# Side-chain swaps in a minibinder against a bacterial DUF1819 family protein

The binder covered a surface of this DUF1819 family protein made up of a helix bearing several charged side chains, neighbouring helices and strands, and a loop near the N-terminus.

Target sequence: MDKQFSTIGYGLLLEETLMLLDAALESNDAQAVRDSCIQRWPQKSESNKEKLWQHMKYRFLEIENNSIKNTSFLKMFRKIRSNDEAVQDLVFFQLCITTPILFETLSLLVTDSFLNTGEAVFSRYHLDQLLERKYERMPQSTRDRVRSILVKAGRLKLSKSNYSVTTYCPTEAVLGYALYHDASKNGWRAPSTATVINEGTIAPIFMCNRALLIAGVNKLATKGHCEYHRHGSTDQVQLIHQSLEEYVDAWR

Starting minibinder, 66 residues: SWEEFQQAFEEYLKENADIDADDVDAIRAYLALSQEEFEAHLDDLMESSNDNLFLLGVNYVEYFGQ

Folding the sequences together gives this model.
Amino acid sequence: MDKQFSTIGYGLLLEETLMLLDAALESNDAQAVRDSCIQRWPQKSESNKEKLWQHMKYRFLEIENNSIKNTSFLKMFRKIRSNDEAVQDLVFFQLCITTPILFETLSLLVTDSFLNTGEAVFSRYHLDQLLERKYERMPQSTRDRVRSILVKAGRLKLSKSNYSVTTYCPTEAVLGYALYHDASKNGWRAPSTATVINEGTIAPIFMCNRALLIAGVNKLATKGHCEYHRHGSTDQVQLIHQSLEEYVDAWR
Amino acid sequence: SWEEFQQAFEEYLKENADIDADDVDAIRAYLALSQEEFEAHLDDLMESSNDNLFLLGVNYVEYFGQ
């Protein structure tokens, strides 16, 4: 099995992920967090749980010398922990950032027609052909796992043998998180919404079209996290914070 | 066919070494049922918090159009 597919083999594991992240909020000692997870996770094999720990720390943690770094991700998780919808959006965003096959699958699904129409219906066969074209050697088990993760995460809806996707705008907190993540990565200070859609991660990860993005940006602007300016047929999202960490620190 | 689905999912189990042994045992118990008996459990599979049981349910719905 190609190593690039290994992070997908365990599934979404939302409940196990929350146990991990809650433990990481209480301790920066990686061994203590690991021991808590292995005690609480429902799997029976300790060998399997140790492999699960390796995947989970890769997905969500940065560890140096047994110390868990207080990353922007963990800071944001602490601030939004009481909002289940925001937590699900944040965890899914992070999963896609650390799991290229999920991000690439979503990117293939966000074709020009979907972004313009707001919904697409397709068969498993169509999705398999898209993935096989990109990943000739992808195992069937990996393709099956990708679809099940996206259904469990709510990014795909399965009805009979057909999948559908609808547009979604992430919660306000996570929209801003993703915007500033992309801004830091791309060097943006005042991108147009077209740039954010076409060059960023928000559109594929959340199936977020430009209209929904503009609505979410206006909500962020109301709270002072950016400014939205319209200039005829173009626009500009002026970023107020200088980094993702500054955005997260300012989030209320 | 049900027999083809059973064989395909058994190949999935062999290919995916990360599935917990107890979940493999549970999946095989479901696959040992008749198709009619399996369908009686489908709602439970589709509502399961266990991602491996959920995967089994998703594959069934996908294959048979439930």

Nothing here was measured; every structure and outcome is a prediction. Each swap was made in the working design, the best one so far, and judged against it. Only swaps described as kept were carried forward.

## 1. Binder F54

The swap of F to N at position 54 replaced a helix 4 ring that lay against target V151 and K152. Predicted binding was reduced. The model could not place the binder reliably, perhaps because a small polar amide was a poor substitute for nonpolar packing.

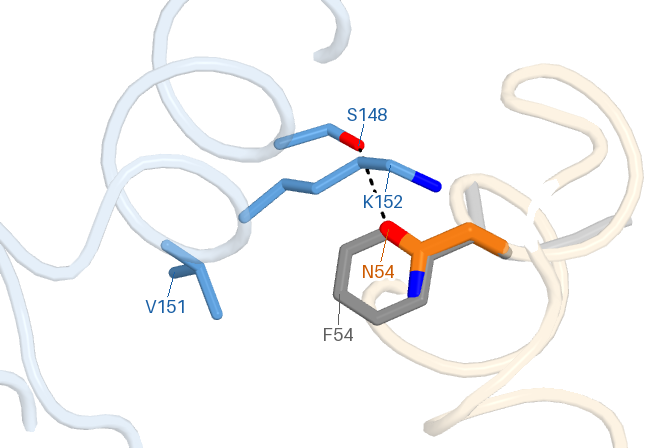
F (gray) to N (orange) at position 54, with target S148, V151 and K152 in blue. In every panel, a dashed line is a polar contact in that particular model; a bond that most other predictions lack is treated as absent in the text.

## 2. Binder E62

On helix 4, E62 formed salt bridges with target R124 and R147 and a hydrogen bond to Y163. Swapping E to W at position 62 left predicted binding essentially unchanged. The indole lay against target R124, R147, L158 and Y163, and this broad packing may have offset the lost salt bridges.

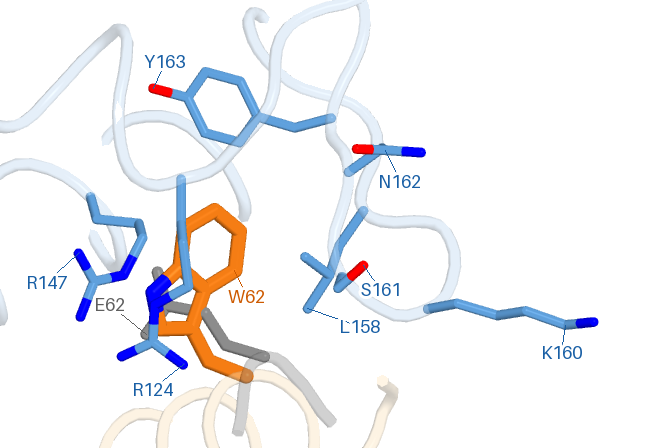
E to W at position 62, among target R124, R147, L158 and Y163.

## 3. Binder N52

Changing N to L at position 52 removed a helix 4 amide that hydrogen-bonded to target R145. By the model, the design was about as likely to bind. Leucine only grazed R145, but binder D51 switched its salt bridge from target K152 to that arginine, possibly compensating.

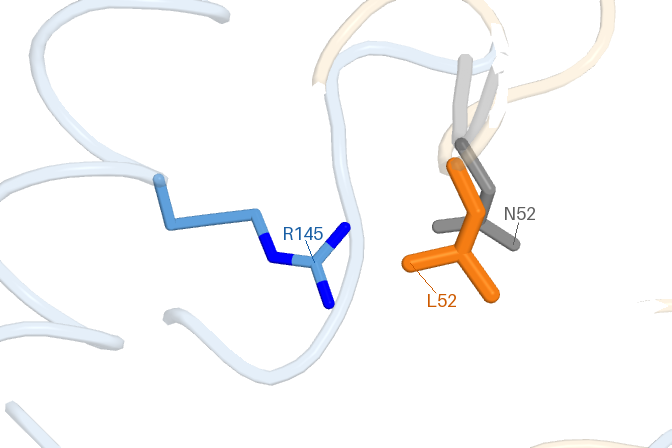
N to L at position 52, beside target R145.

## 4. Binder E62

E to K at position 62 reversed the charge that paired with target R124 and R147. This design was far less likely to bind, by the model. No dependable complex emerged, though repulsion between lysine and the arginines was a plausible cause.

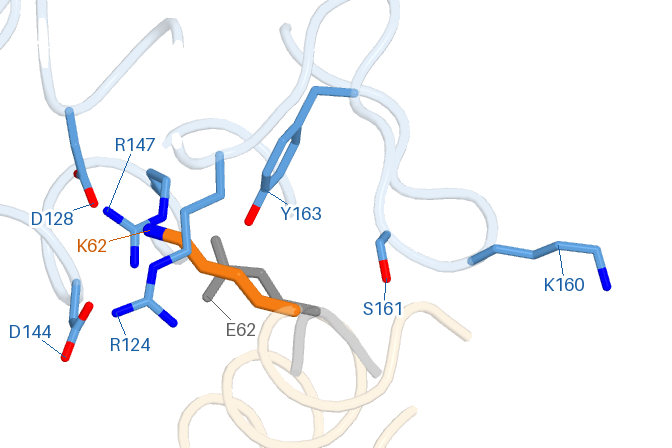
E to K at position 62, overlaid on the working design's pose near target R124, D144 and R147.

## 5. Binder D51

D51, on helix 4, hydrogen-bonded to the backbone of target L12 and L13 and formed a salt bridge with K152. Swapping D to A at position 51 was predicted to diminish binding. The binder's placement became uncertain, probably because a methyl group could supply neither interaction.

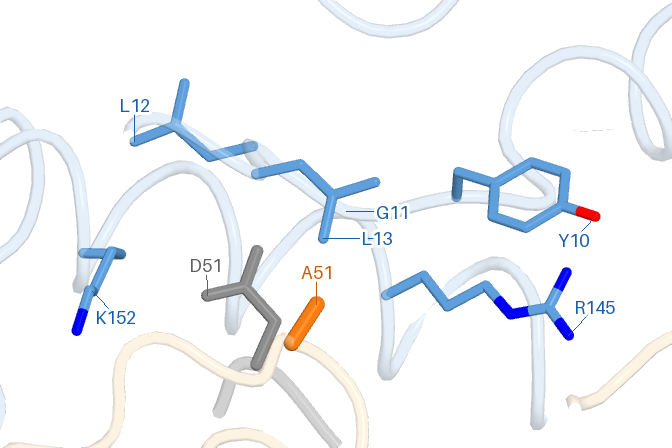
D to A at position 51, with target L12, L13 and K152.

## 6. Binder G65

G to Y at position 65 enlarged a loop residue whose backbone hydrogen-bonded to target S161. Predicted binding was reduced, and there was no trustworthy pose to inspect. The ring may have lacked room, or the loop may have needed glycine's flexibility.

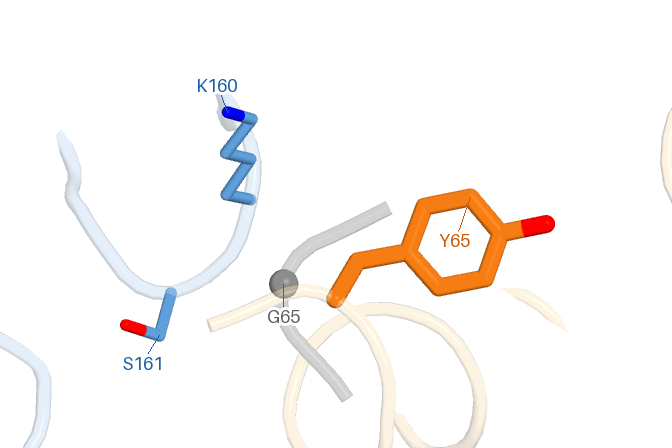
G to Y at position 65, near target K160 and S161.

## 7. Binder F54

F to D at position 54 put an acid where the ring had met target V151 and K152. The model rated this design less likely to bind and found no convincing placement. As with asparagine, lost nonpolar contact was the likely cost, despite the opposite charge of nearby K152.

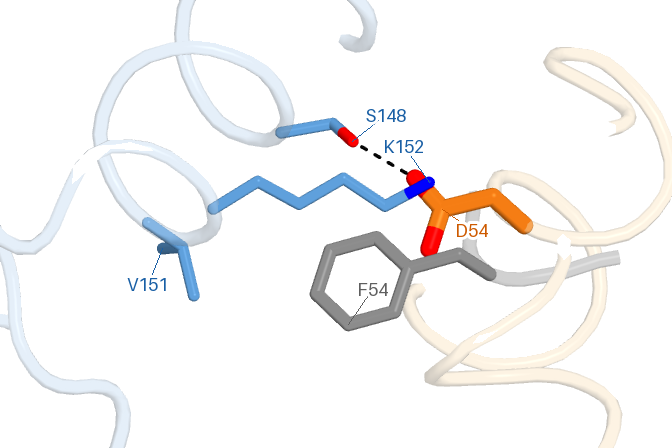
F to D at position 54, with target S148, V151 and K152.

## 8. Binder S49

Loop residue S49 only brushed target E15 and K152. Swapping S to K at position 49 was predicted to boost binding, and the swap was kept. Lysine lay against target E15 in a salt bridge, while its backbone hydrogen-bonded to K152. Its length and positive charge probably let it engage an acid that serine could hardly reach.

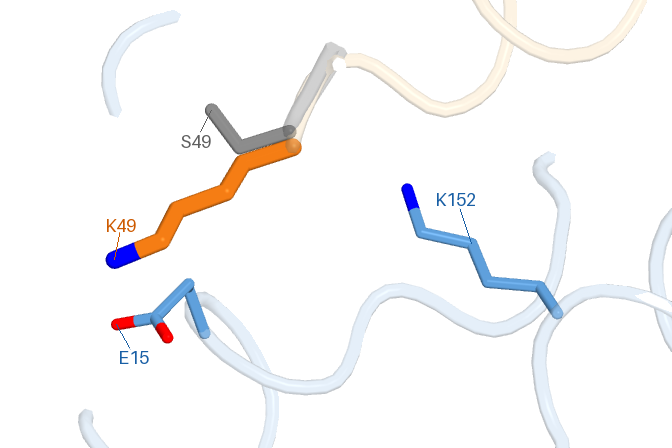
S to K at position 49, beside target E15 and K152.

## 9. Binder A40

A to K at position 40 altered a helix 3 residue with no persistent target contact. Predicted binding was effectively unchanged. Lysine found no lasting partner either, suggesting that the position lay outside the interface.

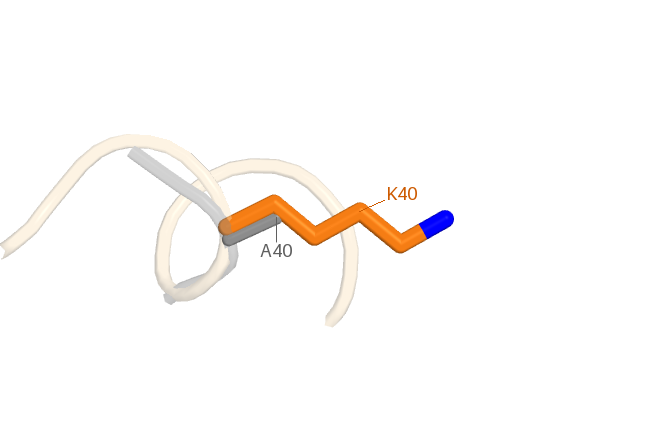
A to K at position 40, with no target residue near enough to draw.

## 10. Binder N59

N to M at position 59 replaced a helix 4 residue that scarcely reached target D144. Predicted binding improved, and the working design kept the methionine. It packed against D144, while binder Y12 and N16 gained hydrogen bonds to target R145 and S141, respectively, and binder D18 gained a salt bridge with target K51. The longer, flexible side chain may have helped seat the whole binder.

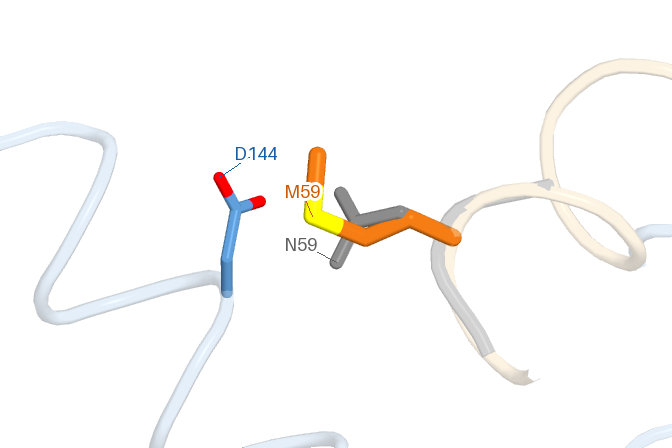
N to M at position 59, next to target D144.

## 11. Binder N50

N to Y at position 50 changed a loop residue in only marginal contact with target K152. Predicted binding was sharply reduced. Tyrosine made no stable contact, binder K49 lost its backbone hydrogen bond to K152, and binder D18 and D20 lost packing against target Y10 and Q43. Asparagine may have supported a loop shape on which other contacts depended.

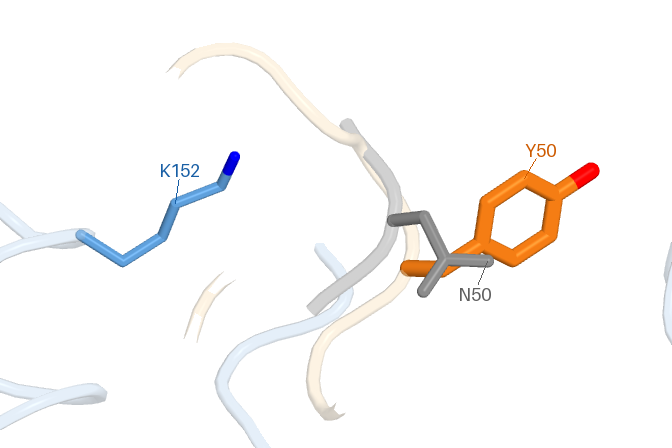
N to Y at position 50, near target K152.

## 12. Binder V61

On helix 4, V61 rested against target L158. Swapping V to I at position 61 made no appreciable difference to predicted binding. Isoleucine retained that contact and added a backbone hydrogen bond to target S161; either branched nonpolar residue seemed adequate.

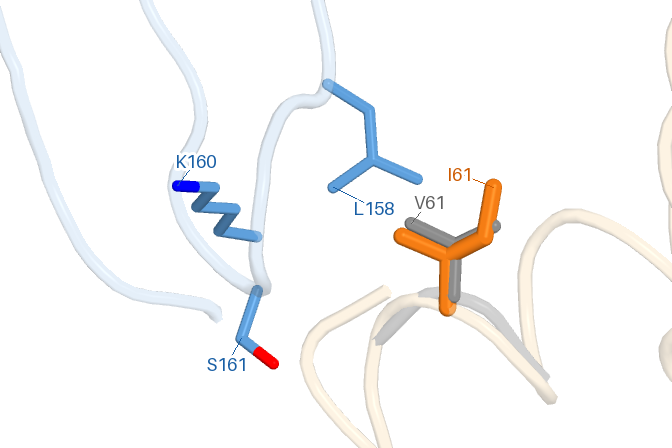
V to I at position 61, with target L158, K160 and S161.

## 13. Binder E62

E to K at position 62 was repeated with K49 and M59 present, where glutamate still paired with target R124 and R147. The swap was predicted to diminish binding greatly. Lysine formed salt bridges with target D128 and D144 but sat near the positive R147, and binder G65 lost its hydrogen bond to target S161. The new pairings apparently could not repay the repulsion and lost contacts.

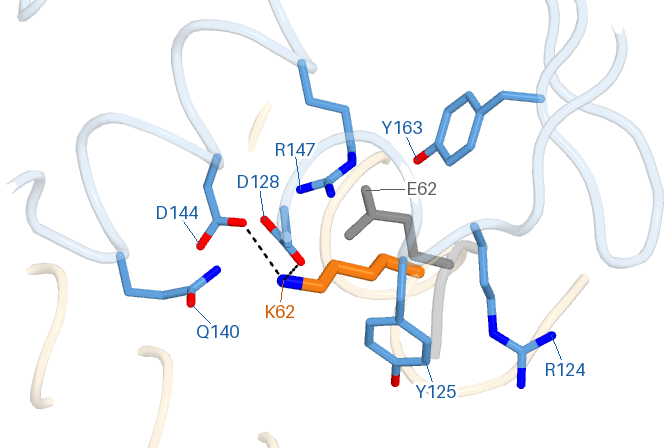
E to K at position 62, among target R124, D128, D144 and R147.

## 14. Binder E62

E to N at position 62 exchanged the partner of target R124 and R147 for a shorter, neutral residue. The design was less likely to bind, by the model. Hydrogen bonds to target S161 and Y163 survived, but the salt bridges did not. Unlike tryptophan, asparagine probably offered too little packing to compensate.

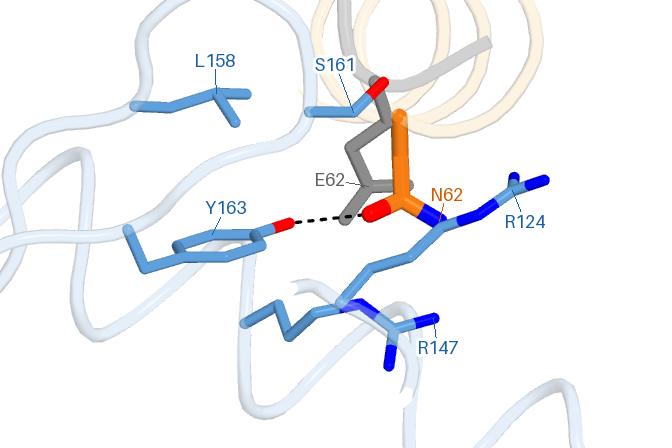
E to N at position 62, with target R124, R147, S161 and Y163.

## 15. Binder D20

Loop residue D20 touched target Q43 and hydrogen-bonded to the backbone of K44 and S45. With D to R at position 20, predicted binding was reduced. Arginine lay against target N48 instead, and binder D22 lost its salt bridge with target K44. This target loop likely suited a short hydrogen-bond acceptor better than a long, positive donor.

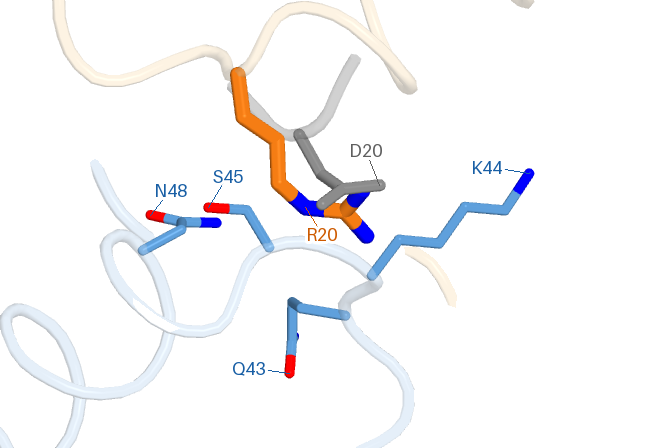
D to R at position 20, near target Q43, K44, S45 and N48.

## 16. Binder D18

D to E at position 18 lengthened a loop acid that packed against and hydrogen-bonded to target Y10 and paired with K51. Predicted binding stayed about the same. Only the packing against Y10 remained, suggesting that those polar contacts contributed little.

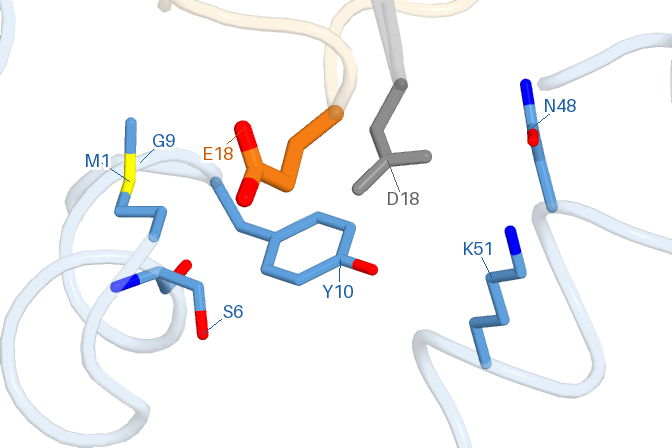
D to E at position 18, with target Y10, N48 and K51.

## 17. Binder F9

F to R at position 9 replaced a helix 1 ring that had no consistent target contact. The design was more likely to bind, by the model, and the swap was kept. Arginine formed a salt bridge with target D144, probably helping by giving that acid a complementary charge.

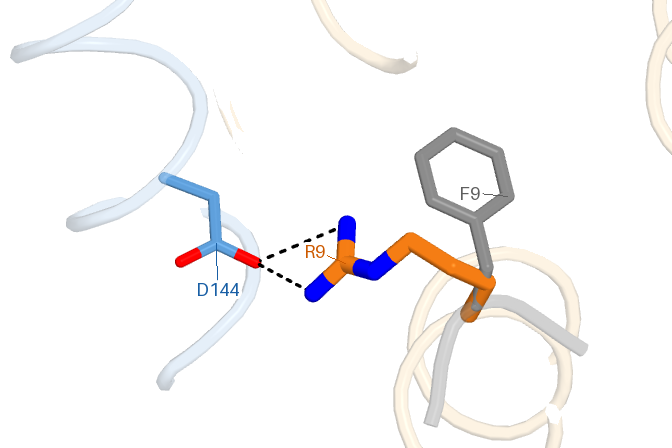
F to R at position 9, beside target D144.

## 18. Binder D51

D51 now touched target G11 and L13, hydrogen-bonded to the L13 backbone and paired with K152. Swapping D to I at position 51 greatly reduced predicted binding. The model gave no reliable arrangement. Like alanine, isoleucine lacked the carboxylate, and its branched bulk may also have crowded the target loop.

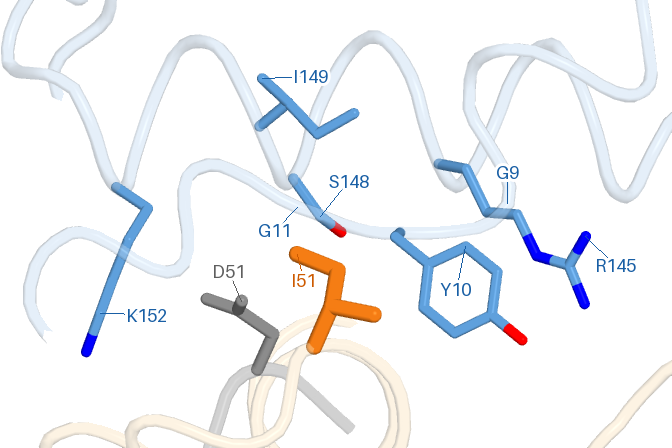
D to I at position 51, among target G11, R145, S148 and K152.

## The final design and what the predictions favored

The best design combined S to K at position 49, N to M at position 59 and F to R at position 9. By the model, it was far more likely to bind than the start, and its interface was predicted with confidence.

Final sequence: SWEEFQQAREEYLKENADIDADDVDAIRAYLALSQEEFEAHLDDLMESKNDNLFLLGVMYVEYFGQ

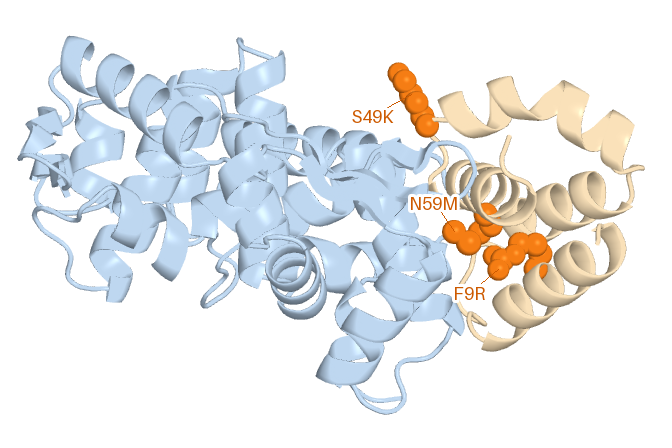
The final complex, with the target pale blue, the binder pale orange and binder R9, K49 and M59 as orange spheres.

The predictions favored an interface carried by binder helix 4, with aspartate at 51 for the target's L13 backbone and K152, and glutamate at 62 for target R124 and R147, although tryptophan served about as well there. Nonpolar packing came from phenylalanine at 54, methionine at 59 and valine or isoleucine at 61. Around this core, the model preferred long positive side chains at binder positions 9 and 49, facing target D144 and E15, along with aspartate at 20.

The changes to avoid in the binder, on these predictions, were small polar residues at 54, nonpolar residues at 51, lysine or asparagine at 62, arginine at 20, and tyrosine in place of loop residues N50 or G65.